Target, a GyrI-like domain-containing protein from Corynebacterium: MSIVISKATVDPMTVVALTGVVPTYEDEPQLWDQMIPLVEGLTPAGDFLCGVIEHSEEYVAHNPKLSVFLPVVEDTQVEPPLELHHFPARECLVADILGPYNQITAAYEELQQYLEAHGLAHRTDGTLAAKSFSLYFNTPEQVDESELRTRVCMPLG

Starting design, a 66-residue minibinder: QSPSIIEMAILFAILMYLQSGKLNEEERKALREILEKARESPLTPEEREAAIRELARIRNRIEKEQ

The two are predicted to dock like this:
């Protein structure tokens, strides 16, 4: 188990996303569930499996707004409710997590502490590209839980 | 052999449900069995449809209890 914090440039990505308000963070799976019929036939791309965008700058106990997303080829076309987004390269503070997903909450806390301790600022221009997000690079079907790789990214201002 | 994008969406829905506190024991067991099968090989179209039906059953139960 480890969390490693560093500054990194997160490469450009093209994603299809489904955005929704769910009752709690534990209801995130509802968005993935709704996404299933919408992504049939799309062509995946990129070096991560999927991700989640957190729209709030702080933890929200009720009705968080989330986007679940999948990387796709640049010329992908989608219909509502899916959105296609082309994100540019972004300078981020990142937490690289090795091991179980239950470390993700601690990673967000460590990122926040690191920002404060080093005088860094979260990018806050209101764009979707400025929101914090997580990337998942493998799954428990591929590797032992101890080898799971997740990156939490906080775009810097 | 990489899973298709729809299979990735199915697997991630299952994974996120299993990380949540929203499932009863029967549902947890059913979803873990789907993941175990997917570890062996990509899901067949019939298996994908079965997984989608299970996810819909779980969603409907959760919505009724809210």
């Amino acid at each position: 188990m480890s969390i490693v914090i560093s500054k990194a440039t997160v490469d450009p990505m093209t994603v299809v996303a489904l955005t929704g308000v769910v009752p709690t963070y534990e209801d995130e799976p509802q968005l993935w569930d709704q996404m299933i019929p919408l992504v049939e036939g799309l062509t995946p791309a990129g070096d991560f499996l999927c991700g989640v965008i957190e729209h709030s700058e702080e933890y929200v106990a009720h009705n968080p707004k989330l986007s679940v997303f999948l990387p796709v080829v640049e010329d992908t076309q989608v219909e509502p409710p899916l959105e296609l987004h082309h994100f540019p390269a972004r300078e981020c503070l990142v937490a690289d997590i090795l091991g179980p997903y239950n470390q993700i909450t601690a990673a967000y806390e460590e990122l926040q502490q690191y920002l404060e301790a080093h005088g860094l600022a979260h990018r806050t221009d209101g764009t979707l590209a400025a929101k914090s997000f997580s990337l998942y690079f493998n799954t428990p079907e591929q590797v032992d839980e101890s080898e799971l790789r997740t990156r939490v990214c906080m775009p810097l201002g | 052999q990489s899973p298709s994008i729809i299979e990735m969406a199915i697997l991630f829905a299952i994974l996120m449900y299993l990380q949540s506190g929203k499932l009863n024991e029967e549902e947890r067991k059913a979803l873990r069995e789907i993941l175990e099968k997917a570890r062996e090989s990509p899901l067949t179209p019939e298996e994908r449809e079965a997984a989608i039906r299970e996810l819909a059953r779980i969603r409907n139960r959760i919505e009724k209890e809210q």

The binder's first helix lies across a largely hydrophobic surface that includes target Trp32, Ile36, Val39, Cys50, Leu70 and Tyr136. Its next loop and other two helices reach acidic target residues around the edge, including Asp27, Asp33 and Glu141. Every structure and outcome here is computed rather than measured. Each candidate is compared with the parent sequence, the best design so far, and all mutations are in the binder.

Is the Leu35Arg candidate predicted to bind more tightly than the parent sequence?

Result: No, less tightly. In helix 2, arginine rests against target Glu141 as leucine does, but forms no salt bridge, so the added charge appears to earn nothing. Binder Leu15 also trades target Thr139 for Tyr101.

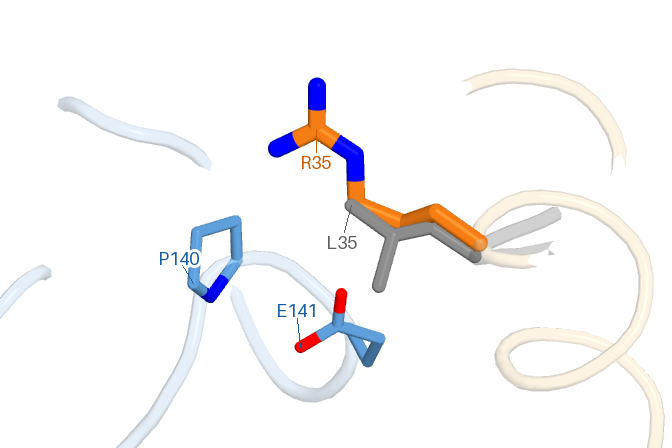
Leu35Arg beside target Pro140 and Glu141, with the old side chain gray, the new one orange and target residues blue. Throughout, dashed lines are the polar contacts of just the one model drawn; some don't hold up in repeat predictions, and the text doesn't count them.

Does Ser2Lys/Ile6Val undermine the parent sequence's predicted binding?

Result: No, it builds on it and becomes the parent sequence. Position 2, in the opening loop, has no steady target contact before or after. In helix 1, the smaller Val6 keeps target Glu40 and exchanges Ile36 for Val39. It may fit better there, but either mutation could be responsible.

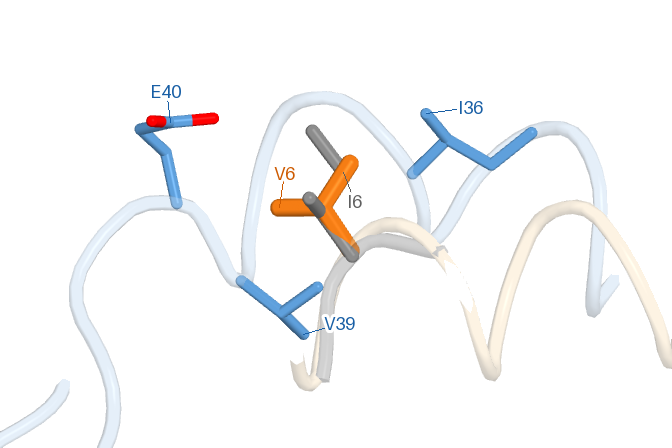
Ile6Val with target Ile36, Val39 and Glu40.

Does Lys22Met sacrifice predicted binding strength?

Result: Yes, strength is sacrificed. In the loop after helix 1, lysine forms a salt bridge with target Asp27. Methionine touches target Glu26 and Asp27 but is uncharged, suggesting that this acidic patch favors a positive partner.

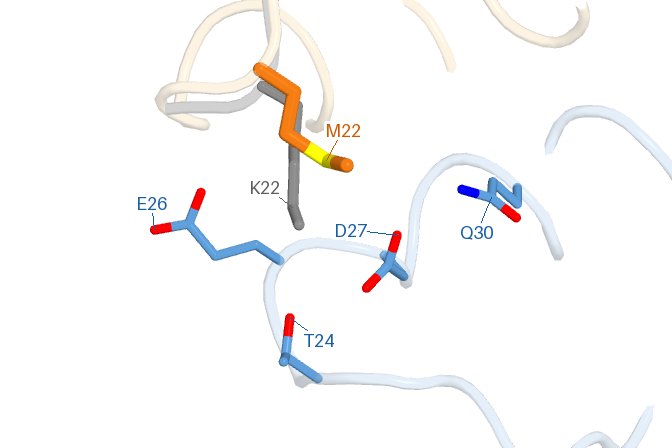
Lys22Met with target Glu26 and Asp27.

How does predicted binding shift, if at all, with Ala13Tyr/Tyr17Gln?

Result: It shifts downward. In helix 1, Ala13 sits against target Trp32, and tyrosine there also reaches Pro29 and Asp33. Gln17 keeps its predecessor's contact with target Pro29, while binder Met16 loses Trp32. Crowding at position 13 is plausible, although the mutations are not separated.

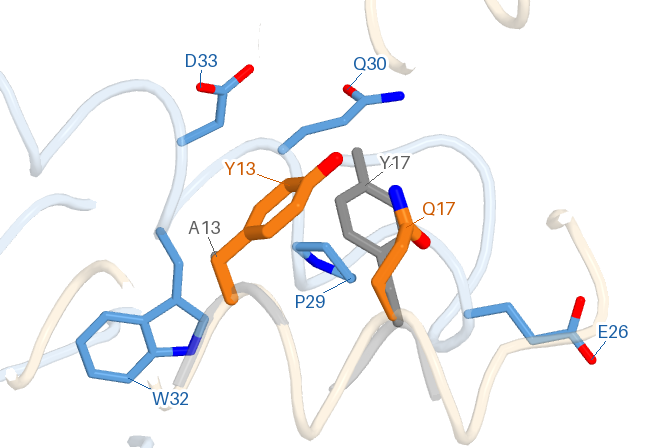
Ala13Tyr/Tyr17Gln with target Pro29, Trp32 and Asp33.

Does Leu15Gln/Tyr17Trp/Lys22Arg raise, lower or preserve predicted binding?

Result: It lowers it sharply. Gln15, in helix 1, gives up target Thr139 and hydrogen-bonds to Tyr101. Trp17 adds a hydrogen bond to target Asp33, and Arg22 keeps the Asp27 salt bridge while bonding to Thr24. These new bonds may not repay the loss of leucine's hydrophobic packing.

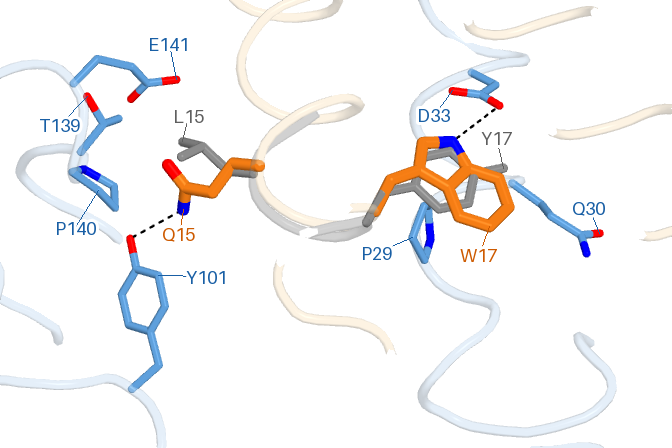
Leu15Gln/Tyr17Trp with target Pro29, Asp33, Tyr101 and Thr139.

Where is Leu15Trp/Arg39Tyr predicted to land relative to the parent sequence?

Result: Far below it. Trp15 keeps target Pro140 but swaps Thr139 for Tyr101. In helix 2, Tyr39 lacks arginine's hydrogen bond to the target Pro140 backbone. Binder Phe12 also loses target Leu49 and Thr139, so the two large rings may disturb neighboring packing.

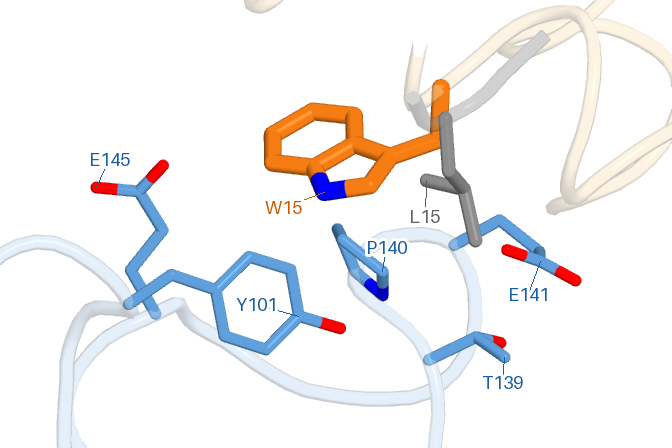
Leu15Trp with target Tyr101, Thr139 and Pro140.

Is Ala13Lys/Arg39Gln/Arg59Asn expected to bind more tightly than the parent sequence?

Result: No, far less tightly. The candidate has no reliably modelled position on the target, so its contacts cannot explain the drop. It places a long side chain where alanine meets target Trp32 and removes two arginines, including the helix 3 partner of target Asp33.

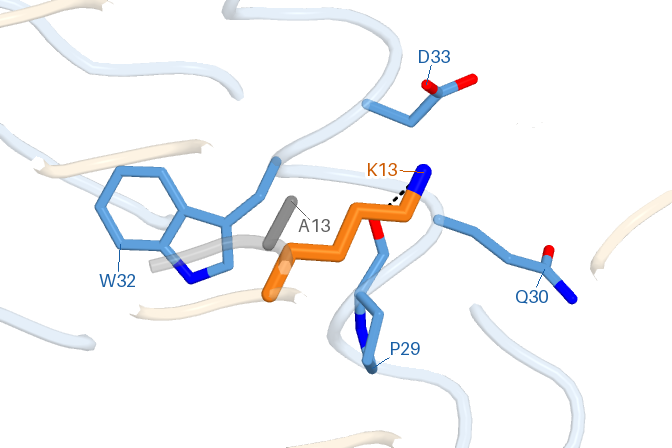
Ala13Lys with target Pro29, Trp32 and Asp33.

Does Gln19Lys/Arg39Tyr undermine the parent sequence's predicted binding?

Result: Yes, severely. Lys19, at the end of helix 1, touches target Tyr101 just as glutamine does. Tyr39 again stays against target Glu141 without bonding to Pro140. Tyrosine may suit this loop poorly, but neither candidate tests it alone.

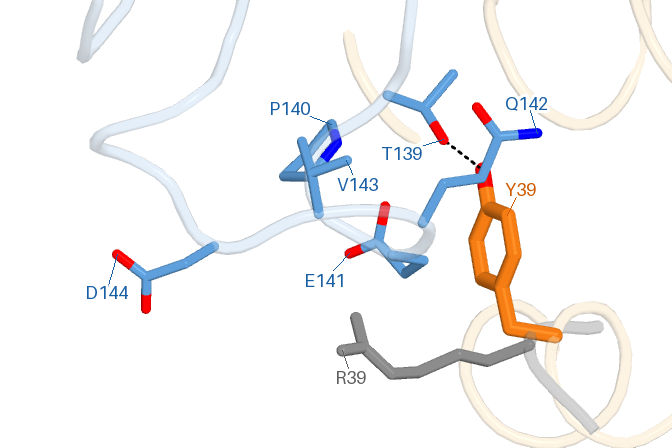
Arg39Tyr with target Pro140, Glu141 and Asp144.

Does Phe12Val/Gln19Ala/Lys22Trp sacrifice predicted binding strength?

Result: Yes, a great deal. Phe12, midway along helix 1, spans target Trp32, Leu49, Cys50, Tyr136 and Thr139, whereas valine reaches only Trp32 and Cys50. Ala19 lets go of target Tyr101, and Trp22 replaces the Asp27 salt bridge with a hydrogen bond. An underfilled pocket is one of several plausible costs.

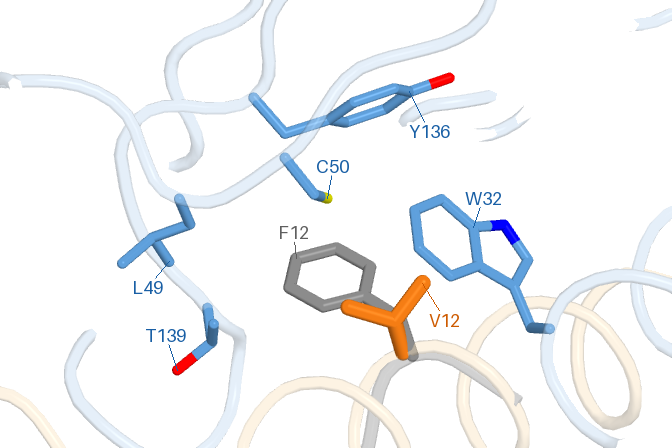
Phe12Val with target Trp32, Cys50 and Tyr136.

Which way, if any, does predicted binding shift with Ala13Glu/Ile52Val/Ile62Ala?

Result: Steeply downward. Glu13 hydrogen-bonds to the backbone of target Asp33 but brings two negative charges together, which probably costs more than the bond gains. In helix 3, Val52 only grazes target Ile36, and Ala62 loses a marginal contact with Gln30.

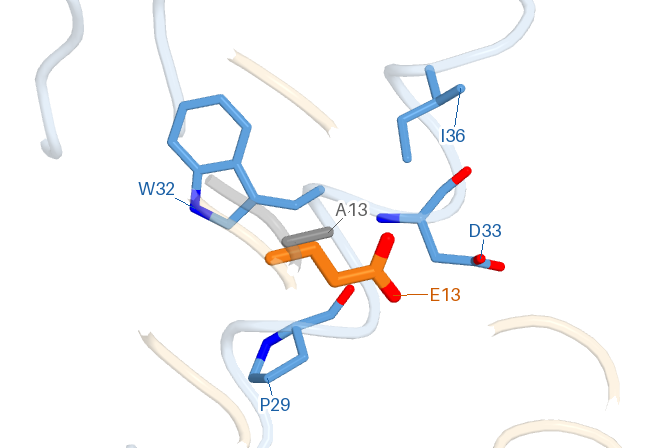
Ala13Glu with target Pro29, Trp32 and Asp33.

Does Ala9Pro/Leu11Gln/Ala13Met raise, lower or preserve predicted binding?

Result: It lowers it greatly. No dependable bound arrangement emerges, leaving the cause uncertain. In the parent sequence, Ala9 meets target Ile36, Leu11 brushes Glu141 and Ala13 meets Trp32. Proline could distort helix 1, and methionine could crowd its contact face.

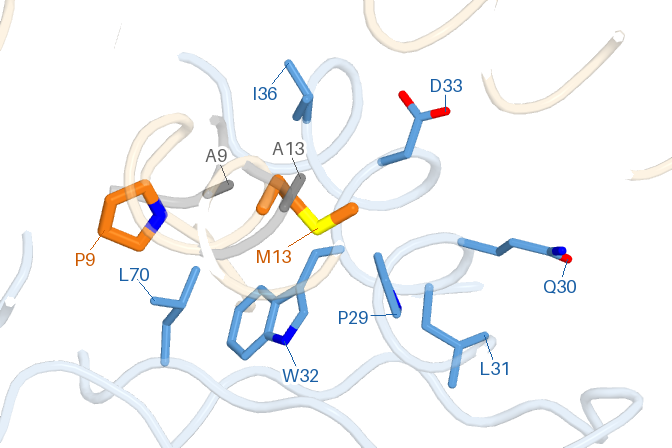
Ala9Pro/Ala13Met laid onto the earlier design's pose, with target Trp32 and Ile36.

Where does Ala13Gln/Gln19Glu land against the parent sequence in predicted binding?

Result: Far below it. Gln13 gains hydrogen bonds to target Asp33 and the Pro29 backbone, yet binder Phe12 and Met16 lose packing, again suggesting crowding. Glu19 keeps target Tyr101 but sits near Glu145, where like charges may repel.

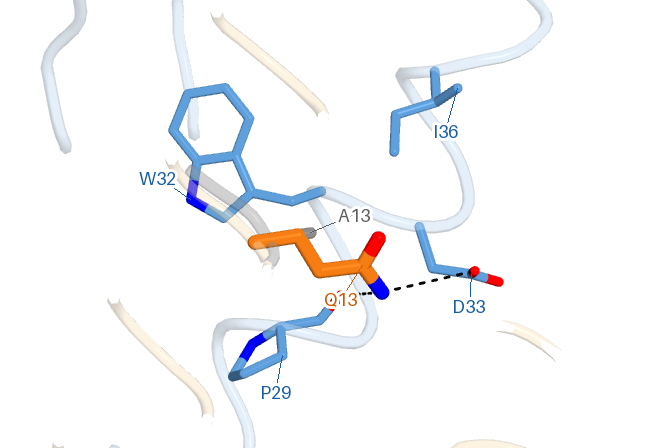
Ala13Gln with target Pro29, Trp32, Asp33 and Ile36.

Is Leu15Ile predicted to bind more tightly than the parent sequence?

Result: Yes, more tightly, and it becomes the parent sequence. Isoleucine meets the same target residues, Thr139 and Pro140, while binder Lys2 gains hydrogen bonds to the target backbone at Ala45 and Gly46. The different branching may seat the helix better. Binder Phe12 and Met16 lose contacts here too, so such losses alone do not decide an outcome.

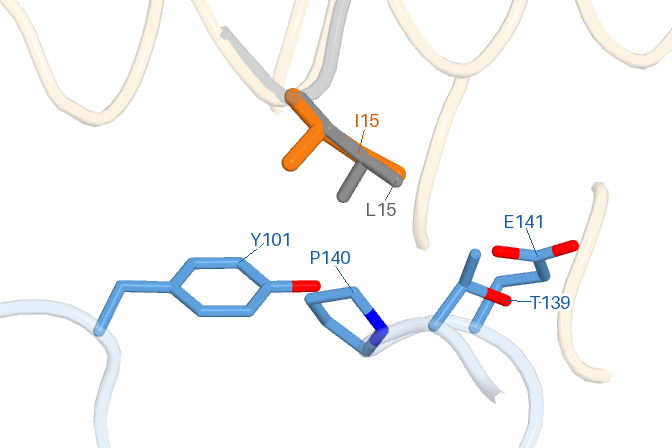
Leu15Ile with target Thr139 and Pro140.

Does Ile5Leu/Ile15Tyr undermine the parent sequence's predicted binding?

Result: No, it keeps pace, and the parent sequence stays unchanged. Early in helix 1, Leu5 adds target Pro44 to contacts with Val39, Leu42 and Leu70. Tyr15 keeps target Thr139 and Pro140 and hydrogen-bonds to Glu141. The mutations may each be neutral, or they may cancel.

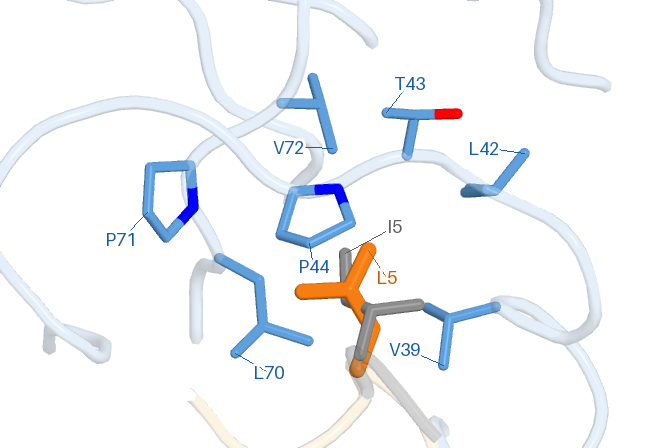
Ile5Leu with target Val39, Leu42, Pro44 and Leu70.

Does Ile5Leu/Met8Ile/Phe12Met sacrifice predicted binding strength?

Result: No, strength improves, and all three mutations carry forward. Leu5 again reaches target Pro44. Ile8, a turn along the helix, keeps target Leu70 and exchanges Leu49 for Cys50. Met12 gives up target Thr139 but retains Trp32, Cys50 and Tyr136. These hydrophobic side chains may fit better as a set, though none can be credited individually.

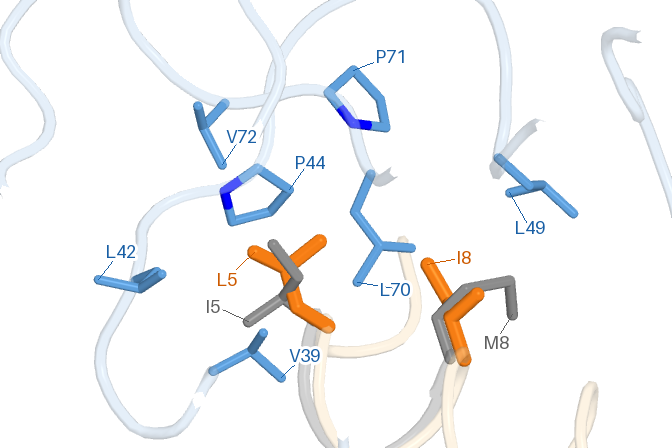
Ile5Leu/Met8Ile with target Val39, Pro44, Leu49 and Leu70.

How does predicted binding shift, if at all, with Val6Ser/Ala9Phe/Met12Ile?

Result: It shifts far downward. Ser6 barely holds target Val39 and Glu40. Phe9 spreads from target Ile36 onto Trp32, Met35, Val39 and Leu70, while Ile12 keeps only Trp32. Binder Ile8 loses target Cys50 and Leu70, suggesting that the new ring displaces its neighbors.

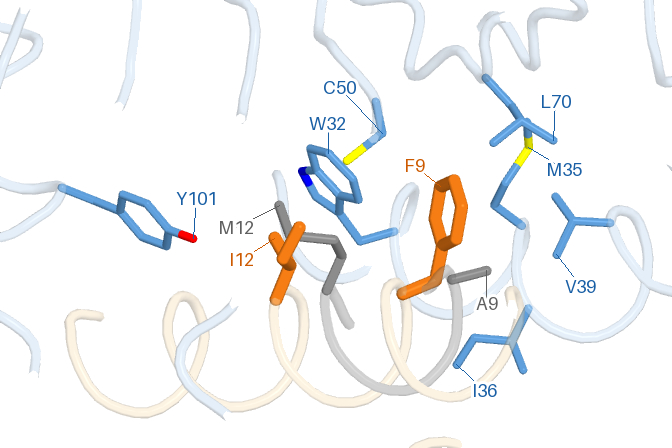
Ala9Phe/Met12Ile with target Trp32, Ile36, Cys50 and Leu70.

Does Arg39Gly raise, lower or preserve predicted binding?

Result: It roughly preserves it, and the parent sequence stays unchanged. Glycine gives up hydrogen bonds to the target backbone at Pro140 and Val143, along with a salt bridge to Asp144. These bonds appear dispensable here, so losing the arginine is unlikely by itself to explain the earlier drops.

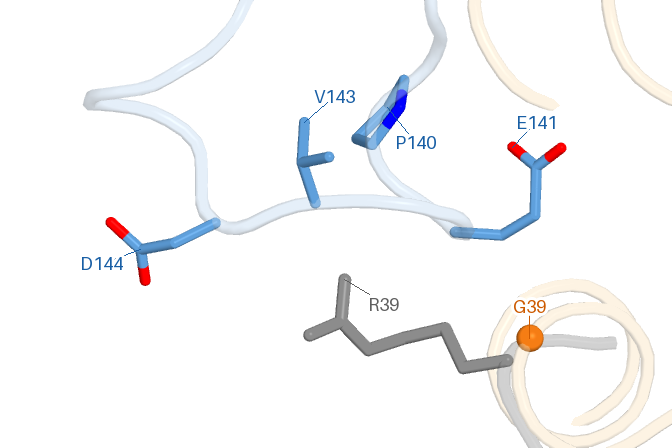
Arg39Gly with target Pro140, Glu141, Val143 and Asp144.

The best design overall carries Ser2Lys/Ile5Leu/Ile6Val/Met8Ile/Phe12Met/Leu15Ile and is predicted to bind far better than the start, with a confidently modelled interface: QKPSLVEIAILMAIIMYLQSGKLNEEERKALREILEKARESPLTPEEREAAIRELARIRNRIEKEQ

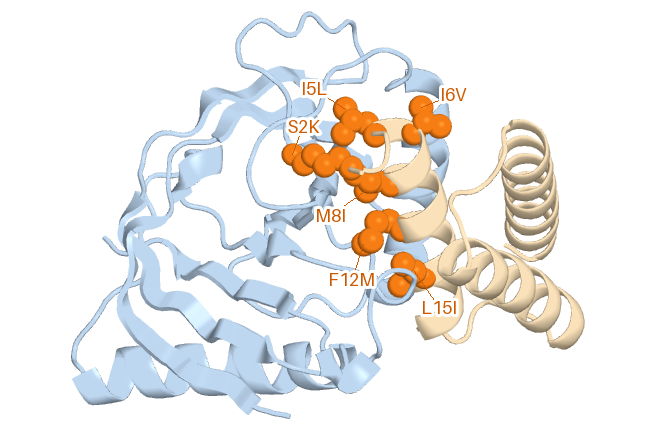
The final complex, with the target pale blue, the binder pale orange and side chains that differ from the start as orange spheres.

The predictions favor a binder whose first helix carries the interface through closely fitted hydrophobic side chains. Leu5, Val6 and Ile8 cover the target surface around Val39, Pro44, Cys50 and Leu70. Position 12 seems to need methionine or phenylalanine to span target Trp32, Cys50 and Tyr136. Isoleucine is preferred to leucine at position 15, against target Thr139 and Pro140. At the edge, Lys22 facing target Asp27 is worth keeping, whereas binder Arg39 appears optional.

The predictions also favor alanine at positions 9 and 13, against target Ile36 and Trp32. Every replacement there fares worse, although always alongside other mutations. With the same caveat, they disfavor short branched side chains at 12, tyrosine at 39, and acidic residues near target Asp33 or Glu145. Extra hydrogen bonds alone are a poor guide to predicted binding at this site.